The target was a CAP domain-containing protein from an unclassified Myxococcus.

Target sequence: MKPDSSKSIKALIASEWAKEWVEAHNRVRASVVDAKPPLPKVVWSDELAQAARGWASQCKFAHDTCRVTPGFLSYVGQNLYMSASSDPNSKATTALVSQAVNGWGNERRFFPQSSINPFVFDAAYGHYTQLVWRKTTAIGCAVASCSSASQPLAVSHIMVCNYGPGGNMVGAKAY

Starting minibinder: MSEEEKKLMNQLIELVKMGANIFVYVAKDGKKVEIDLTEYPPDPSDEGIDKIIEDIRKKLEAQ

Co-folded model of the target and the binder:
Amino acid sequence: MKPDSSKSIKALIASEWAKEWVEAHNRVRASVVDAKPPLPKVVWSDELAQAARGWASQCKFAHDTCRVTPGFLSYVGQNLYMSASSDPNSKATTALVSQAVNGWGNERRFFPQSSINPFVFDAAYGHYTQLVWRKTTAIGCAVASCSSASQPLAVSHIMVCNYGPGGNMVGAKAY
Amino acid sequence: MSEEEKKLMNQLIELVKMGANIFVYVAKDGKKVEIDLTEYPPDPSDEGIDKIIEDIRKKLEAQ
């Protein structure tokens, strides 16, 4: 029995997105040269991604306060990014992945060495420190495209990444 | 400033108030302006927000 070709195309697209998200995260994690030992790579979690998709589809640029994901008994972390466009035909492409991860990663310039251990949280760098959190082992991300035809920025692409175990634990060792 | 431009500026003000991790793409007549809000300090003061909005206005006018 051959799989449905439309489902196979959806699976290939989802796999390309997952690959882009994982590779972008692992590029940032590899760049942390003062981490000893080097940061382990994160892997994709379909469960975290399904939760991210559910949240992103609500078209709210806000953190999900009820993050319970199968396979993760503890805190699940979250990063958000928005790409707003005046083009009503704007479509999400995997180029948005590097845009989001670079946006979160640029907060590195605000993160002082003295806050690594014990970890001190600050919103100025909290997205970056989640990207490079040593004990985080898995990610799952999604993008939702949200229309507002009456507004000049007619389309917003909301990106949500969930992290398991979540990072940014005050007083812990970030890496 | 046209009504469309006033609406755009009001929407941009709200996005700046939401903080970092927002990228804005404005396309008009085949031209595009990219505004990366992650380049500004998070949670800026009222004075800082005004400076960000003026910088955005200049970027939009430089087309």
């Amino acid at each position: 029995m051959k799989p449905d070709s439309s489902k196979s195309i959806k699976a290939l697209i989802a796999s390309e997105w997952a690959k882009e998200w994982v590779e972008a995260h692992n590029r940032v994690r590899a760049s942390v040269v003062d981490a000893k030992p080097p940061l382990p790579k994160v892997v994709w979690s379909d469960e975290l991604a399904q939760a991210a998709r559910g949240w992103a589809s609500q078209c709210k640029f806000a953190h999900d306060t009820c993050r319970v994901t199968p396979g993760f008994l503890s805190y699940v972390g979250q990063n958000l990014y928005m790409s707003a466009s005046s083009d009503p035909n704007s479509k999400a492409t995997t180029a948005l992945v590097s845009q989001a991860v670079n946006g979160w990663g640029n907060e590195r310039r605000f993160f002082p060495q003295s806050s690594i251990n014990p970890f001190v949280f600050d919103a100025a760098y909290g997205h970056y420190t989640q990207l490079v959190w040593r004990k985080t082992t898995a990610i799952g991300c999604a993008v939702a495209s949200c229309s507002s035809a009456s507004q000049p920025l007619a389309v917003s692409h909301i990106m949500v990444c969930n992290y398991g175990p979540g990072g940014n634990m005050v007083g812990a060792k970030a890496y | 400033m046209s009504e469309e431009e006033k609406k755009l500026m009001n929407q941009l003000i709200e996005l700046v108030k939401m903080g970092a991790n927002i990228f804005v793409y404005v396309a008009k007549d085949g031209k595009k302006v990219e505004i990366d809000l992650t380049e500004y300090p998070p949670d800026p003061s009222d004075e800082g927000i005004d400076k960000i909005i003026e910088d955005i206005r200049k970027k939009l006018e430089a087309q």

All structures and outcomes here are model-based predictions, untested by experiment.

Round 1 paired T38I with D43N, and the variant looked in prediction like a far worse binder than the starting design. In the binder's loop, T38 had made a backbone hydrogen bond to target R109, while D43 had no lasting contact. The variant could not be placed reliably on the target. Since isoleucine retains the backbone groups of threonine, the old contacts offered no clear explanation, and both swaps were dropped.

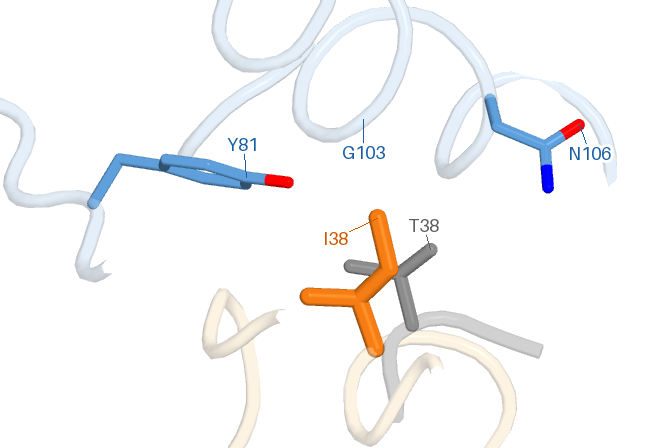
T38I near target Y81, G103 and N106, with the old side chain in gray, the new one in orange and target residues in blue. Here and below, any dashes link polar atoms that lie close in one sampled model; only those that persist from model to model count as bonds in the text.

In round 2, with V26A and P42A in the binder, the complex was predicted to be much less stable. V26, on the first strand, had only grazed target S86 and L153, and loop residue P42 had rested against target A124. No dependable binding arrangement emerged. Alanine favors strands less than valine and restrains loops less than proline, so either swap might have loosened the binder. Neither was kept.

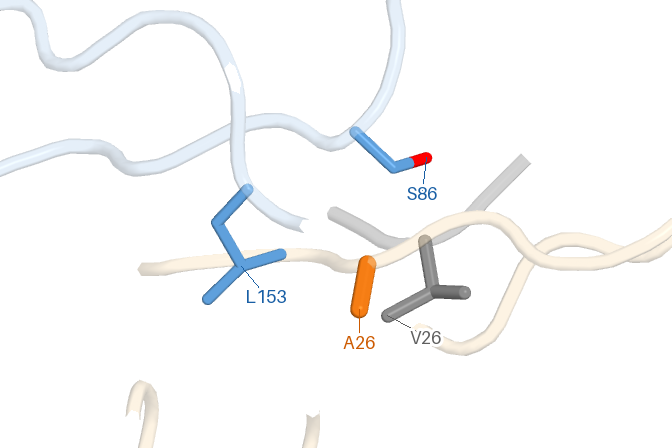
V26A overlaid on the earlier design's pose, beside target S86 and L153.

Round 3 modeled E14Q with I22F, which appeared to enhance binding. On the binder's first helix, E14 had made no persistent contact, whereas the neutral Q14 lay against target P152. On the strand, I22 had touched target F61 and M82. F22 instead packed against target Y81, S83 and Q99 and formed backbone hydrogen bonds with M82 and A84.

The binder had shifted: F22 took over the strand pairing previously made by F23, and V24 took over that of Y25. Binder L15 gained contact with target P152 and L153, and binder Q11 moved its hydrogen bond from the backbone of L153 to that of P152. The new alignment may have suited both helix and strand, although neither swap could be credited alone. This variant became the parent sequence.

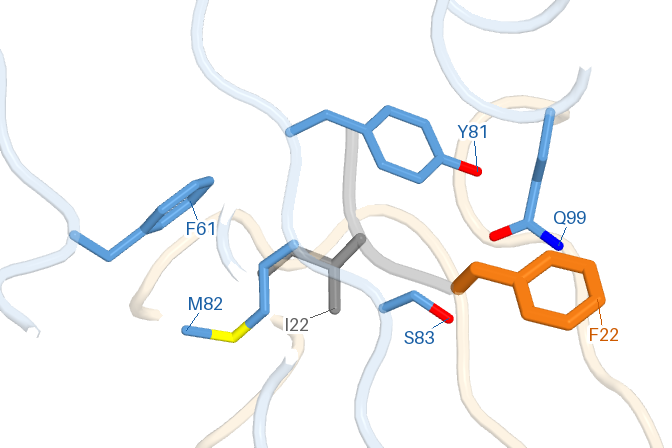
I22F with target F61, Y81, M82, S83 and Q99.

For N21F, in round 4, predicted affinity was far lower than for the parent sequence. N21, in the loop just before the binder's strand, had packed against target Y81 and hydrogen-bonded to the M82 backbone through both its backbone and its side chain. The variant had no reliable placement. Phenylalanine is bulkier and lacks the amide, which probably helped secure this end of the paired strands. The swap was discarded.

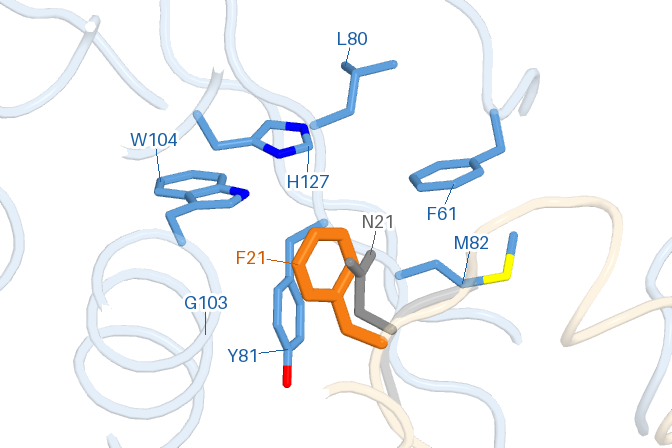
N21F among target F61, Y81, M82, W104 and H127.

The predicted effect of F22T and T38Y in round 5 was a reduction in binding. T22 preserved the backbone pairing and the contacts with target S83 and Q99, but replaced ring packing on Y81 with a hydrogen bond. Where T38 had only brushed target R109, Y38 packed against and hydrogen-bonded to target E107. Binder V26 also reached target D87, and binder E39 formed a salt bridge with R109. These additions may not have made up for the missing ring at position 22, though the two swaps could not be separated. The parent sequence stood.

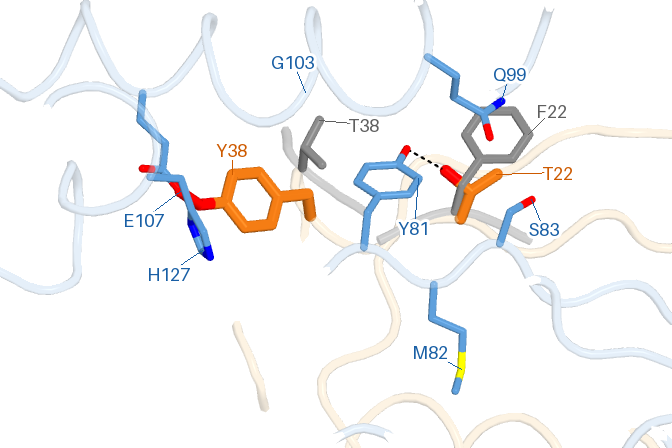
F22T and T38Y with target Y81, S83, Q99 and E107.

The round 6 variant, V24P with E39T, looked like a much poorer binder in the model. V24 had formed backbone hydrogen bonds with target A84 and S86 and packed against S85, while loop residue E39 had scarcely reached target R109. No convincing complex was found. Proline has no backbone NH to donate and distorts strands, making V24P the likelier cause, though E39T might have contributed. Both were set aside.

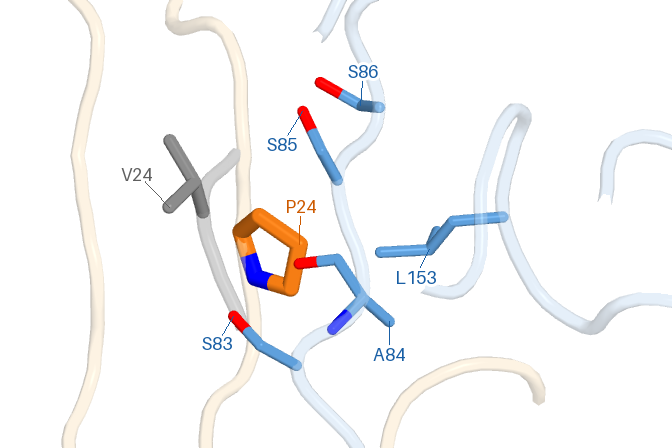
V24P superimposed on the earlier design's pose, next to target A84, S85 and S86.

With F22Y, in round 7, the complex was expected to be about as stable as before. Tyrosine reproduced the packing against target Y81, S83 and Q99 and the backbone bonds to M82 and A84. Its hydroxyl added no contact, suggesting that the shared aromatic ring did the useful work. F22 was retained.

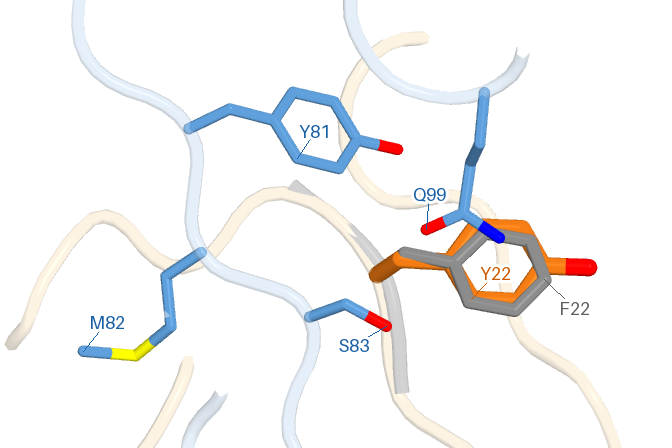
F22Y with target Y81, M82, S83 and Q99.

Round 8 modeled Q11L, which appeared to impair binding severely. From the binder's helix, Q11 had hydrogen-bonded to the backbone of target P152 and packed against L153. The variant could not be positioned with confidence. Although leucine would seem to suit these nonpolar neighbors, its branched side chain may have been hard to accommodate so near the target's loop. It was not carried forward.

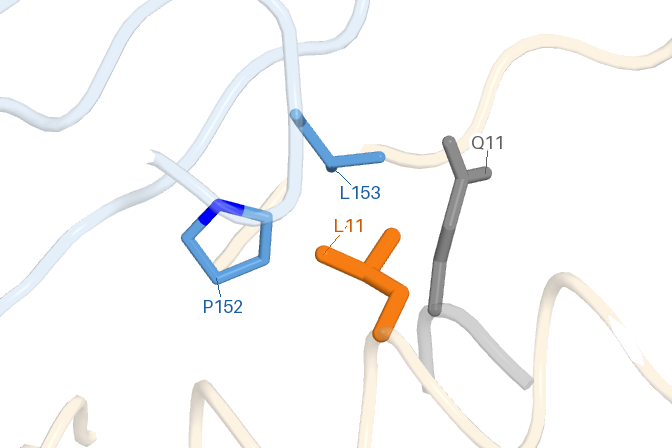
Q11L laid over the earlier design's pose, beside target P152 and L153.

M18Y, in round 9, gave lower predicted affinity than the parent sequence. M18, on the binder's helix, had packed against target M82 and P152. Y18 kept these contacts and added target F61, but binder Q11 lost its hydrogen bond to P152, F23 lost contact with target A84, and Y25 lost contact with target S86. The rigid ring may have nudged the binder out of a fit that flexible methionine allowed. M18 stayed.

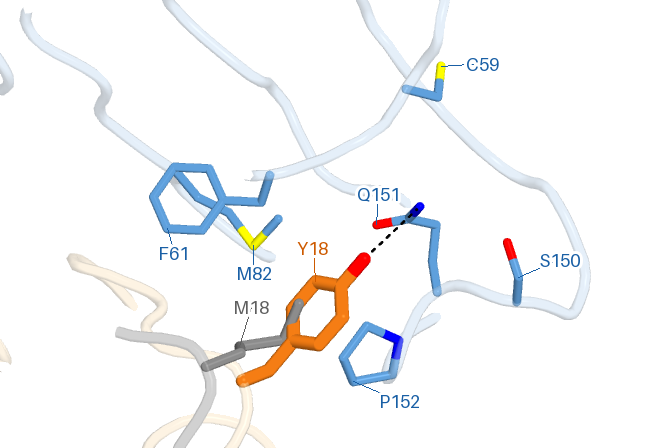
M18Y with target F61, M82 and P152.

The computed effect of N21F with Y25T, in round 10, was a large reduction in binding. N21 had touched target Y81 and bonded to the M82 backbone, and strand residue Y25 had leaned on target S86. The model settled on no reliable complex. N21F alone had already produced such a result, so little could be learned about Y25T. Both swaps were dropped.

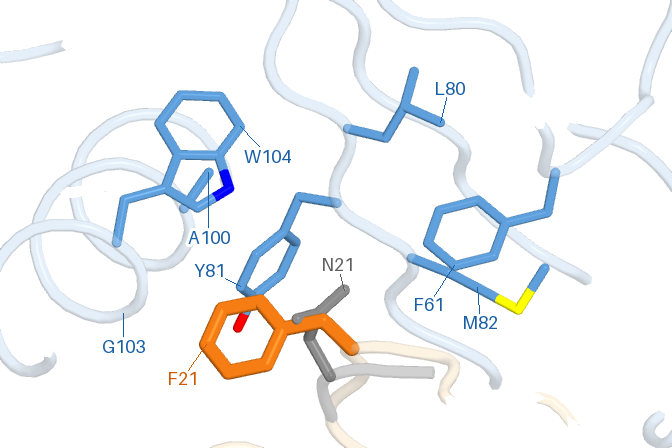
N21F overlaid on the earlier design's pose, near target F61, Y81, M82 and W104.

In round 11, the Q11A variant looked in prediction like a far better binder than the parent sequence. Alanine gave up the hydrogen bond to the target P152 backbone and packed against both P152 and L153. Elsewhere, binder E39 gained a salt bridge with target R109, while binder Y25 lost its contact with S86. Taken with Q11L, this suggested that size mattered more than the hydrogen bond: a small, helix-favoring residue probably let the helix sit snugly against the target's loop. Q11A joined E14Q and I22F in the parent sequence.

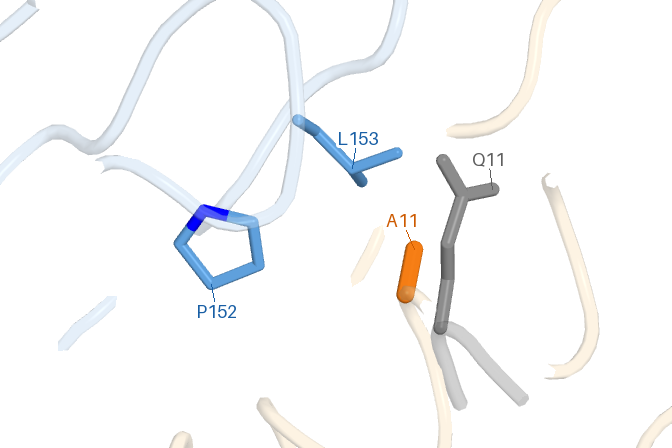
Q11A beside target P152 and L153.

With F22K and V26D, in round 12, the complex was predicted to be far less stable. K22 kept the packing partners and backbone bonds of F22 and added a hydrogen bond to target Q99. D26 kept the backbone bond that V26 had made to target S86, but put a negative charge close to target D87. Binder K32 gained a salt bridge with D87, while the one between binder E39 and target R109 disappeared. Charge repulsion and loss of the ring were both plausible causes, and neither swap was kept.

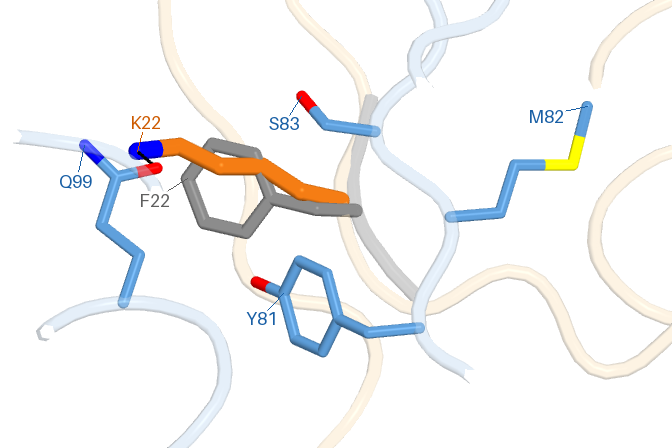
F22K with target Y81, M82, S83 and Q99.

Round 13 modeled F22M with E39W, and the pair appeared to weaken binding greatly. M22 maintained the strand pairing and touched target Y81, S83 and Q99, as F22 had. W39 made only glancing contact with target R109, where E39 had formed a salt bridge. Binder V26 gained contact with target D87. The decline could have reflected the lost charge pair, a flexible chain fitting less well than a flat ring, or both. The parent sequence was unchanged.

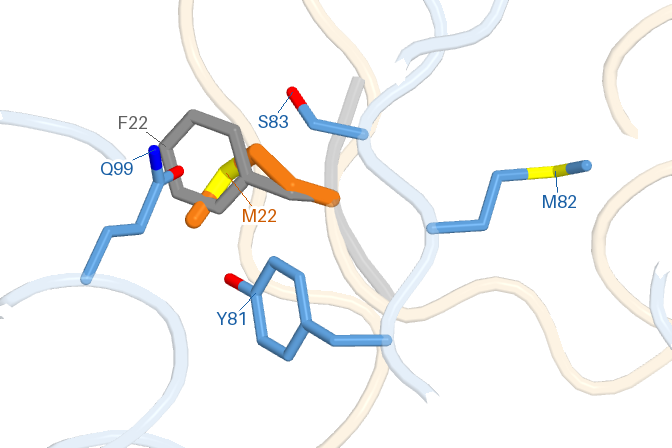
F22M with target Y81, M82, S83 and Q99.

For M9R, in round 14, predicted affinity was similar to that of the parent sequence. Neither methionine nor arginine at this helix position made lasting contact with the target, which probably explained why a new charge was tolerated. M9 was retained.

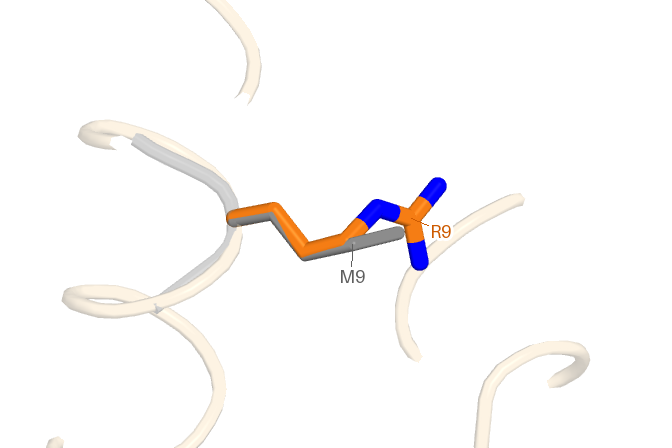
M9R, with no target residue near enough to be drawn.

The predicted effect of A27P, in round 15, was a decline in binding. Neither residue at this strand position held a steady contact with the target, yet the salt bridge between binder E39 and target R109 was lost. Proline may have disturbed the binder's own sheet, but direct contacts did not explain the result. The swap was not adopted.

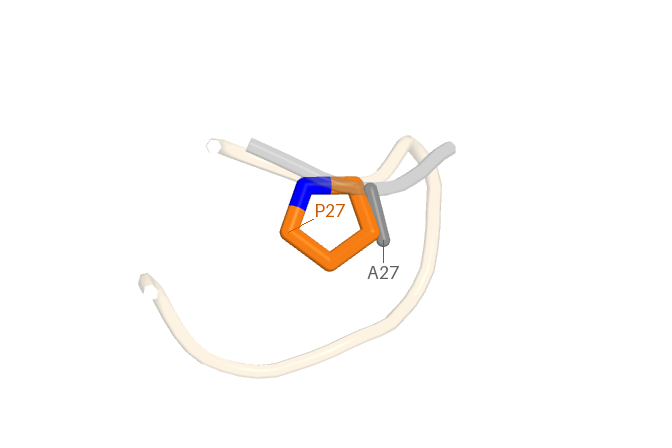
A27P, with no target residue within drawing range.

The round 16 variant, M18L with N21F, looked like a far worse binder in the model. L18 kept the contact of M18 with target M82 and gained F61, but lost P152. F21 retained the backbone pairing with M82 and packed against target Y81, G103, W104 and H127. However, the asparagine's side-chain bond to M82 was gone, and binder F22 no longer touched Y81. The new ring may have disrupted its neighbor's fit, in keeping with the earlier N21F results, while the share due to M18L remained unknown. Both were discarded.

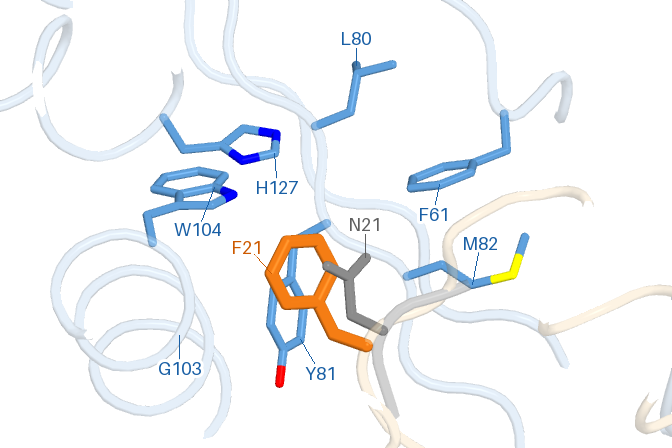
N21F among target Y81, M82, G103, W104 and H127.

The best design overall came from round 11 and carried Q11A, E14Q and I22F. It was predicted to bind far better than the starting design, with a confidently modeled interface.

Final sequence: MSEEEKKLMNALIQLVKMGANFFVYVAKDGKKVEIDLTEYPPDPSDEGIDKIIEDIRKKLEAQ

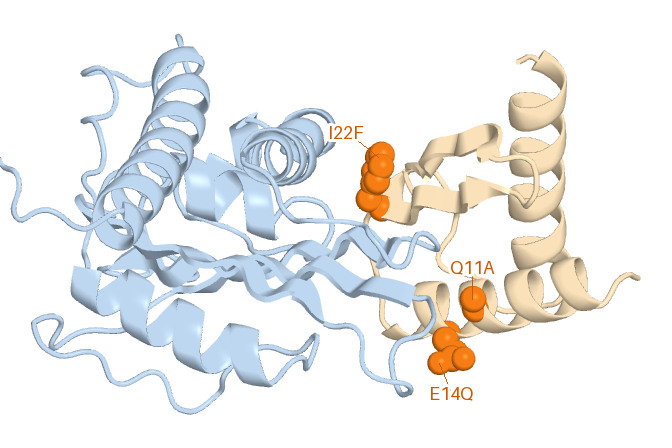
The whole final complex, with the target in pale blue, the binder in pale orange and side chains that differ from the start as orange spheres.

The predictions favored a binder strand paired with target M82, A84 and S86 through the backbones of N21, F22, V24 and V26. Asparagine suited position 21, where its amide also reached the M82 backbone. An aromatic ring, F or Y, suited position 22 against target Y81, S83 and Q99, although the nonaromatic alternatives were only tried alongside other swaps.

The binder's helix covered target P152 and L153, with a small alanine clearly favored at position 11. Q14, L15 and a flexible M18 extended that packing, helped by F23 on L153 and A20 on target M82. An acidic residue at binder position 39 complemented target R109, though its contribution was never isolated.

The predictions argued against leucine at binder position 11, tyrosine at 18, phenylalanine at 21 and proline in the pairing strand. Less certainly, they also disfavored a negative charge at position 26, beside target D87.